Researcher: The target is an archaeal DUF2769 domain-containing protein.

Target sequence: MEGMKDMSEEERTQAIEKIKEVCKTFCGECPSYKGTGETELAFCALGKSNAIKEEKGCLCPSCPITGQMSLRWNYYCTRGAGKEQSAAGNAEK

Starting nanobody, numbered sequentially along the chain: QVQLQQSGGGLVQAGGSLRLSCAASGRTSGIIYDGWFRQAPGKEREFVGGIQLEYGRITYADSVRGRFTISRDDAKATVYLQMNSLKPEDTAVYYCATVVYDHDYPFGYYYTIWGQGTQVTVSS

A model of the two together, with the target as the first chain:
Amino acid sequence: MEGMKDMSEEERTQAIEKIKEVCKTFCGECPSYKGTGETELAFCALGKSNAIKEEKGCLCPSCPITGQMSLRWNYYCTRGAGKEQSAAGNAEK
Amino acid sequence: QVQLQQSGGGLVQAGGSLRLSCAASGRTSGIIYDGWFRQAPGKEREFVGGIQLEYGRITYADSVRGRFTISRDDAKATVYLQMNSLKPEDTAVYYCATVVYDHDYPFGYYYTIWGQGTQVTVSS
Repeated sequence: MEGMKDMSEEERTQAIEKIKEVCKTFCGECPSYKGTGETELAFCALGKSNAIKEEKGCLCPSCPITGQMSLRWNYYCTRGAGKEQSAAGNAEK
Repeated sequence: QVQLQQSGGGLVQAGGSLRLSCAASGRTSGIIYDGWFRQAPGKEREFVGGIQLEYGRITYADSVRGRFTISRDDAKATVYLQMNSLKPEDTAVYYCATVVYDHDYPFGYYYTIWGQGTQVTVSS
């Protein structure tokens, strides 16, 4: 999360909440998310879901949020946030 | 503020083609994403495809990959959805969605604007 390292905790929280407003259009419309009971968002920044189990399609490669964060993976909801996938050596998408 | 105007829908036979347009007006310089969604009667809205403008990344839903193509005319701030090899299951109201990034806020302010919807009907 290189772009957030200079933020206070309060500033980081506010930035993530604004990201979630857009995430409703992407994660909220995602076939892997719908019907799971999950209510969290912004998995690319916050980490994987405890509720989402199946990878049924992913909108993240063209998502404006992951683009703004220079994130190049997918399925953050099941595989982890960008930093976790980078550390794991996951293939970029 | 950004406004969206959709056009190009209609009735077409299976196997046919249509091109949808979504023209943005207003303060369009902040647009960072254009996408297409659709909603068939009695179903939830679903993602069709989208383009992230800064890097030109395009993603399609699996159900339309290879048949639908997204393109954009930057000078007109207009995104297109070329729909080929149409099937009856493509029948839906198609919506464009545009994400705008507002630099007036320290950590980015994003908002989504939706088009009014365009009916596409594919007969067998």

Modeller: All structures and outcomes here come from computed predictions of the interface, not from measurements.

Researcher: Is the Y33D/R57G/T59S variant worth synthesizing if my goal is tighter binding?

Modeller: No, it is predicted to bind worse. In the starting binder, Tyr33 of CDR1 rests on target Phe26, Ser62 and Pro64. In CDR2, Thr59 hydrogen-bonds to target Ser62, and Arg57 lies near the like-charged target Arg72. The variant has no reliable placement. Putting a charge on a largely nonpolar patch may be costly, but the edits cannot be separated.

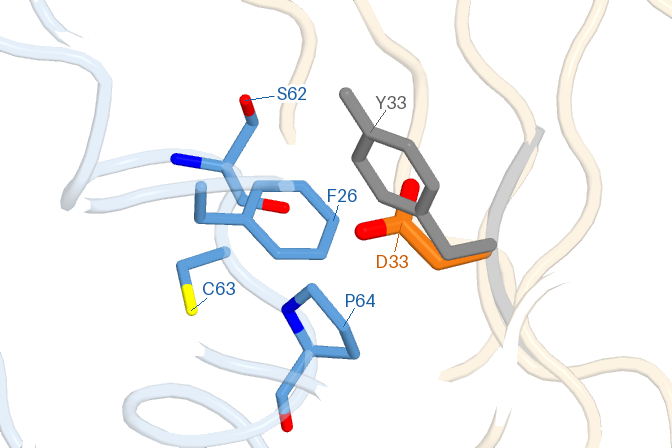
Y33D laid onto the earlier pose by target Phe26, Ser62 and Pro64, with the old side chain gray, the new one orange and target residues blue. These views use one predicted model apiece and draw its polar contacts as dashes; the text goes by what most predictions agree on, which may be fewer bonds.

Researcher: Is binding lower or higher after Y33R/Y110W?

Modeller: Lower, by prediction, and again the pose is uncertain. Binder Tyr110, in CDR3, normally lies against target Val22, Ile65 and Gln68. Tryptophan might crowd that site, or arginine might suit the patch under position 33 as poorly as aspartate may. The starting binder remains the working design.

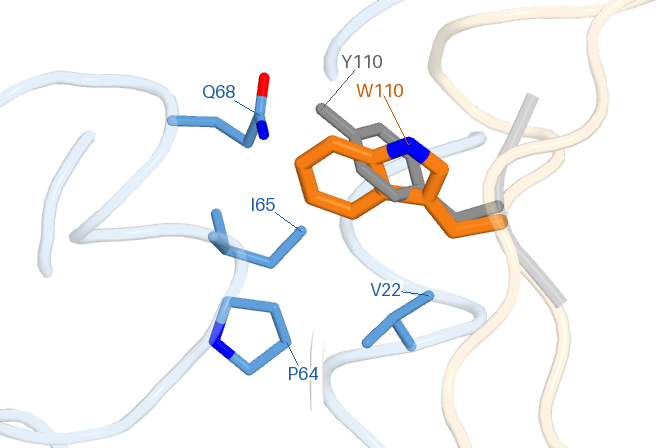
Y110W laid onto the earlier pose, near target Val22, Pro64, Ile65 and Gln68.

Researcher: How does S29D/F107Y alter the way the binder recognises the target?

Modeller: Predicted recognition is unchanged. Binder position 29, in CDR1, makes no lasting contact either way. In CDR3, Phe107 touches target Met7, Glu11 and Ala15; tyrosine loses Ala15 but adds a hydrogen bond to Glu11. An exposed hydrogen bond competes with water, which may be why it buys nothing. Neither edit is kept.

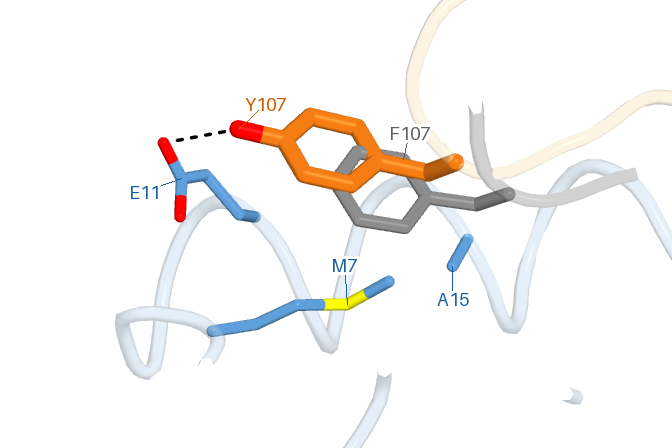
F107Y with target Met7, Glu11 and Ala15.

Researcher: Does Y110F give better affinity than the working design has?

Modeller: No, predicted affinity is about equal, so tyrosine stays. Phenylalanine keeps the contacts with target Val22, Ile65 and Gln68 and also reaches Met1 and Ile19. The hydroxyl seems dispensable on this mostly hydrophobic surface, though the extra contacts bring no gain.

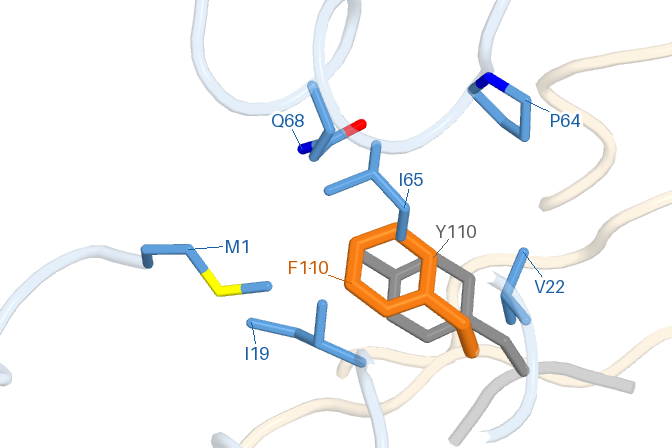
Y110F among target Met1, Ile19, Val22, Ile65 and Gln68.

Researcher: Is the G50Q/V99T/Y109R variant going to bind the target worse?

Modeller: Yes, worse in the prediction, with no dependable pose, so it is set aside. Binder Val99, in CDR3, nestles against target Val22, Phe26 and Pro64, where threonine would bring a hydroxyl among nonpolar groups. Gly50 in CDR2 only grazes target Ser62 and may lack room for glutamine. Tyr109 in CDR3 has no stable contact to lose. Any of the edits could be responsible.

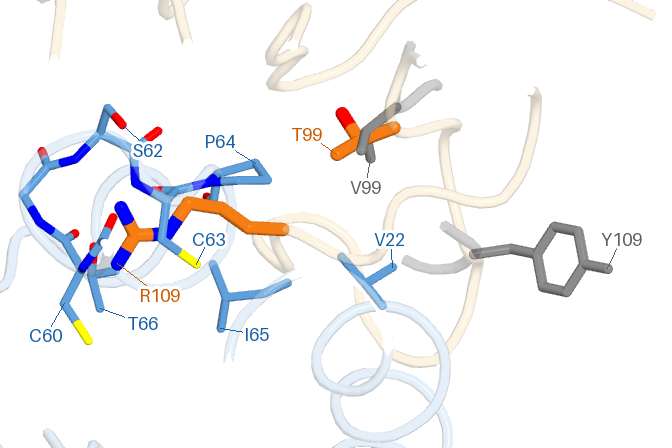
Y109R and V99T laid onto the earlier pose, with target Val22 and the stretch from Leu59 to Thr66.

Researcher: Would Y55Q hurt the binder's grip on the target?

Modeller: No, it is predicted to improve it. Binder Tyr55, in CDR2, simply leans on target Gly67. Glutamine keeps that contact and hydrogen-bonds to the Gly67 backbone. Glycine leaves its backbone accessible, which plausibly suits a flexible amide better than a ring. Nearby, binder Tyr33 gains a hydrogen bond to target Ser62 while Thr59 loses its bond to that residue's backbone. Y55Q enters the working design.

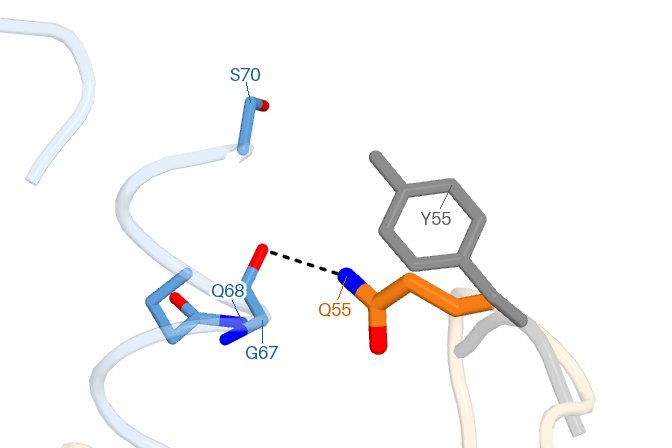
Y55Q beside target Gly67, Gln68 and Ser70.

Researcher: Is R57L/F107V worth making for tighter binding?

Modeller: No, it probably binds worse, and the model cannot place it with confidence. Binder Arg57 now lies on target Pro61 and hydrogen-bonds to the Lys93 backbone, a bond leucine's side chain cannot make. Valine at 107 may be too short to reach target Met7 and Glu11 as phenylalanine does. Either loss could matter, and neither edit is kept.

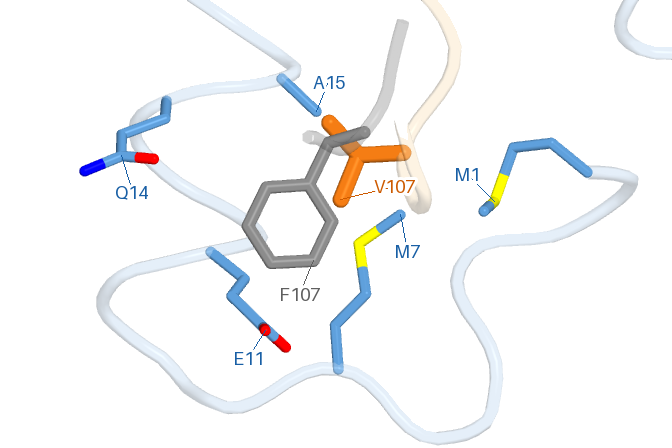
F107V with target Met7, Glu11, Gln14 and Ala15.

Researcher: Is binding lower or higher after G108L?

Modeller: Neither; the prediction is essentially the same. Binder Gly108, in CDR3, just brushes target Lys18, and leucine only skims Ala15 and Lys18. It seems to bury too little surface to help, so glycine stays.

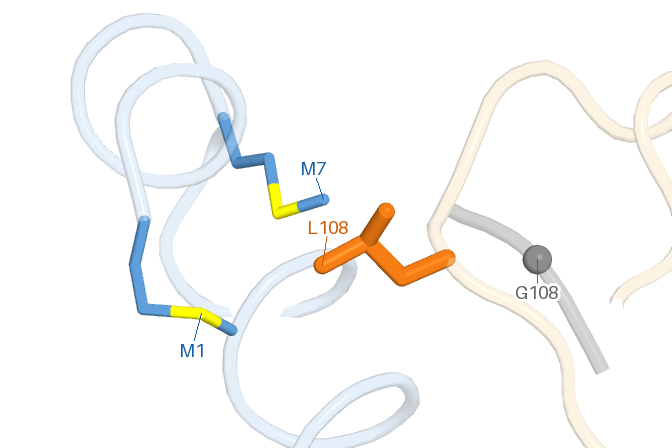
G108L with target Met1 and Met7.

Researcher: How does Y101F/Y110N/T112F alter recognition?

Modeller: Predicted recognition worsens, and no trustworthy pose emerges. All of these edits lie in CDR3. Binder Tyr110 covers target Met1, Ile19, Ile65 and Gln68, which a small, polar asparagine would probably cover poorly. Tyr101 has only glancing contact with target Met1, as does Thr112 with Val22 and Thr25, though a ring at 112 might crowd the helix. The cause is unresolved, and the working design stands.

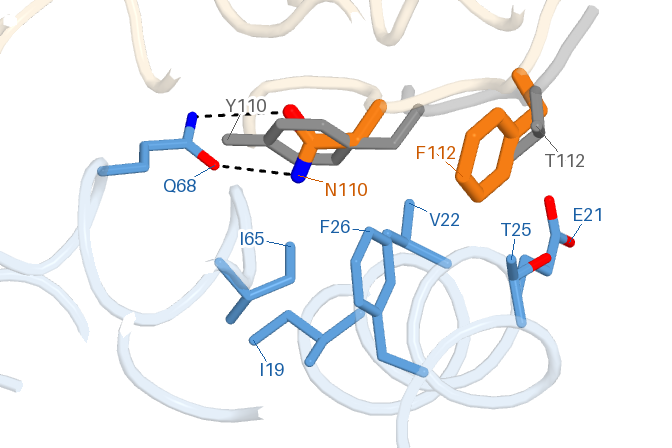
Y110N and T112F near target Ile19, Val22, Thr25, Phe26 and Ile65.

Researcher: Does Y33F/Y101Q/F107W give better affinity than the working design has?

Modeller: Yes, better predicted affinity, and the whole set is carried forward. Binder Phe33 gives up tyrosine's hydrogen bond to target Ser62 but sits against Phe26, Ser62 and Pro64. Gln101 replaces a marginal contact with a hydrogen bond to target Gln68, as amides pair readily. Trp107 lies on target Met7 and Ala15 rather than Met7 and Glu11. Each is a plausible help, but none can take the credit alone.

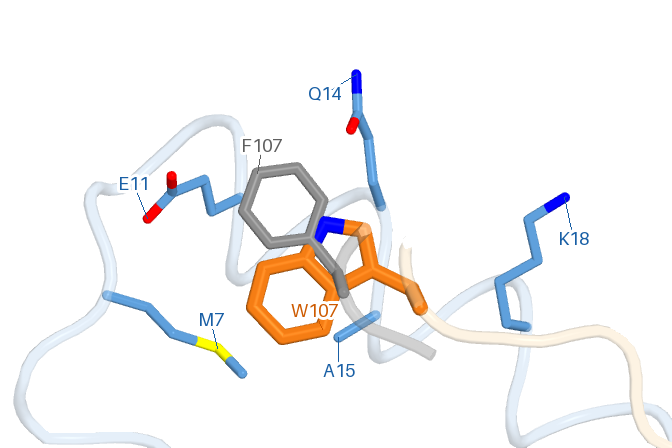
F107W against target Met7, Glu11, Gln14, Ala15 and Lys18.

Researcher: Is the Y110R variant going to bind worse?

Modeller: No, about equally in the prediction, and it is not adopted. Arginine keeps binder Tyr110's hydrogen bond to target Gln68 but loses its contacts with Ile19, Val22 and Ile65. New contacts elsewhere, binder Glu54 with target Gly67 and binder Thr112 with target Thr25, may compensate. So position 110 does not strictly need a ring.

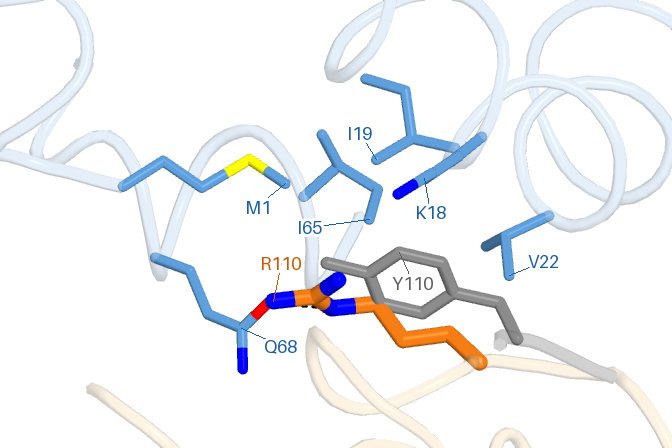
Y110R near target Ile19, Val22, Ile65 and Gln68.

Researcher: Would H103Y/G108S hurt the binder's grip?

Modeller: No, the modelled grip improves, and both CDR3 edits join the working design. Binder position 103 has no persistent target contact before or after, and Ser108 only brushes target Lys18, as glycine does. Elsewhere, binder Phe47 and Thr59 settle against target Ser62, while other contacts drop away, including the hydrogen bond from binder Tyr110 to target Gln68. The contacts don't explain the gain; an effect on loop shape is only a guess.

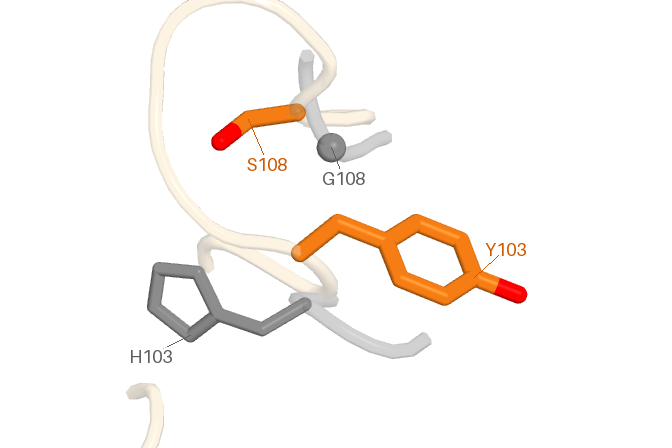
G108S and H103Y, with no target residue close enough to draw.

Researcher: Is T112R worth synthesizing for tighter binding?

Modeller: No, it is predicted to bind far worse, so threonine stays. Binder Thr112 now touches and hydrogen-bonds to target Thr25. Arginine keeps both interactions and adds a bond to the backbone of target Glu21, while binder Tyr110 loses contact with target Lys18. These changes hardly explain so large a drop. Perhaps a long, charged side chain is costly to fit against this helix.

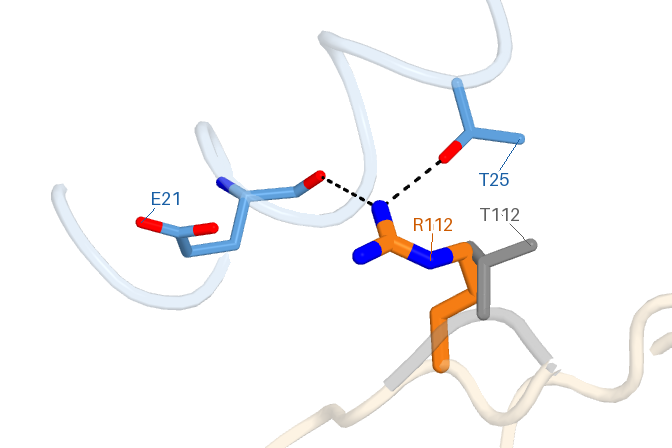
T112R beside target Glu21 and Thr25.

Researcher: Is binding lower or higher after F33Y/S108G?

Modeller: Much lower, by prediction, so both reversions are rejected. Binder Tyr33 still touches target Phe26 and Pro64, but trades close contact with Ser62 for a hydrogen bond to its backbone. Gly108 loses serine's faint contact with target Lys18. Binder Ile32 also shifts from target Pro64 to Gln68, and framework Arg45 loses a backbone hydrogen bond to target Lys34. The binder seems to seat differently, though either edit could be behind that.

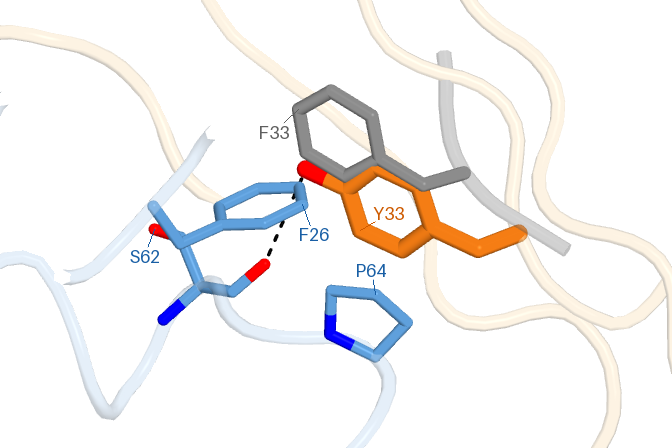
F33Y with target Phe26, Ser62 and Pro64.

Researcher: How does Y105P alter recognition of the target?

Modeller: Predicted recognition improves, and Pro105 goes into the working design. Neither tyrosine nor proline at this CDR3 position holds a contact with the target, and no contacts change elsewhere, so they offer no explanation. Proline restricts the backbone and might steady the loop that presents binder Trp107 and Tyr110.

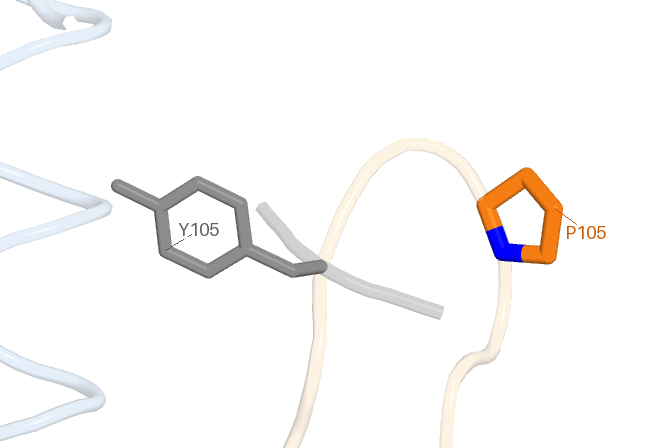
Y105P, with the old binder laid onto the new pose and no target residue close enough to draw.

Researcher: Does Q55Y/Q101Y give better affinity than the working design has?

Modeller: No, predicted affinity is far poorer, and the glutamines stay. Binder Tyr55 spreads over target Gly67, Ser70 and Arg72 and hydrogen-bonds to Ser70, but loses the bond to the Gly67 backbone. Tyr101 touches target Gln68 without glutamine's hydrogen bond. Binder Glu54 also lets go of Gln68, and binder Gln52 loses its bond to the target Pro61 backbone. Broader contact apparently cannot replace this polar network. That agrees with the Y55Q step, although the share of position 101 is unknown.

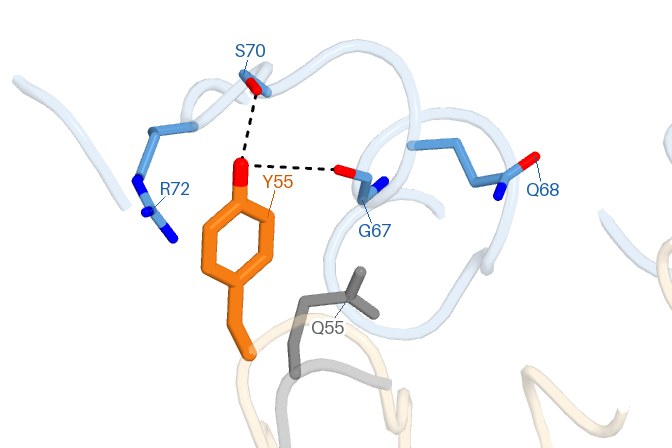
Q55Y with target Gly67, Gln68, Ser70 and Arg72.

Researcher: Which design comes out best overall?

Modeller: The one carrying Y33F/Y55Q/Y101Q/H103Y/Y105P/F107W/G108S. It is predicted to bind far better than the start, with a confidently modelled interface.

Its sequence is: QVQLQQSGGGLVQAGGSLRLSCAASGRTSGIIFDGWFRQAPGKEREFVGGIQLEQGRITYADSVRGRFTISRDDAKATVYLQMNSLKPEDTAVYYCATVVQDYDPPWSYYYTIWGQGTQVTVSS

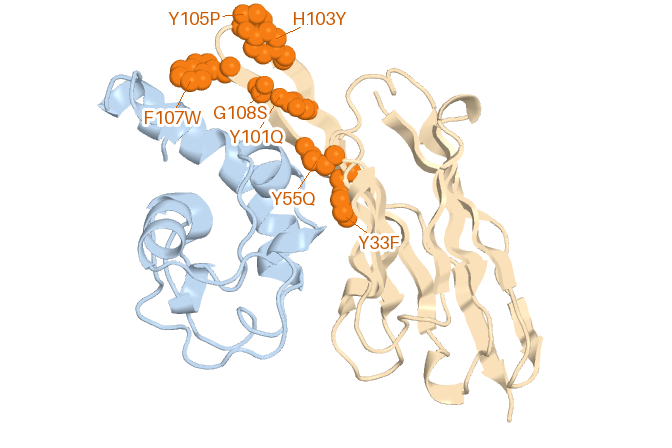
The whole final complex, with the target pale blue, the binder pale orange and side chains that differ from the start as orange spheres.

Researcher: What does this target want from a binder?

Modeller: The predictions favor nonpolar cover for target Val22, Phe26 and Pro64, supplied by binder Ile32, Phe33 and Val99. Along the target helix from Glu11 to Val22, they favor large side chains, here Trp107 and Tyr110, although phenylalanine and arginine are each tolerated at 110.

Around that core, they favor well-placed polar groups: binder Gln52 bonding to the target Pro61 and Cys63 backbone, Gln55 to the Gly67 backbone, Glu54 and Gln101 to Gln68, and a compact Thr112 to Thr25. In the framework, Glu44 and Arg45 form salt bridges with target Lys34 and Glu29, though no step tests them. Within CDR3, Pro105 and the Tyr103 and Ser108 pair are favored despite little or no target contact.

The clearest things to avoid are arginine at 112 and tyrosine at 55. Charge at 33, a polar residue at 99 and small residues at 107 or 110 are suspect, but appear only alongside other edits. An extra contact or hydrogen bond does not by itself mean better predicted binding.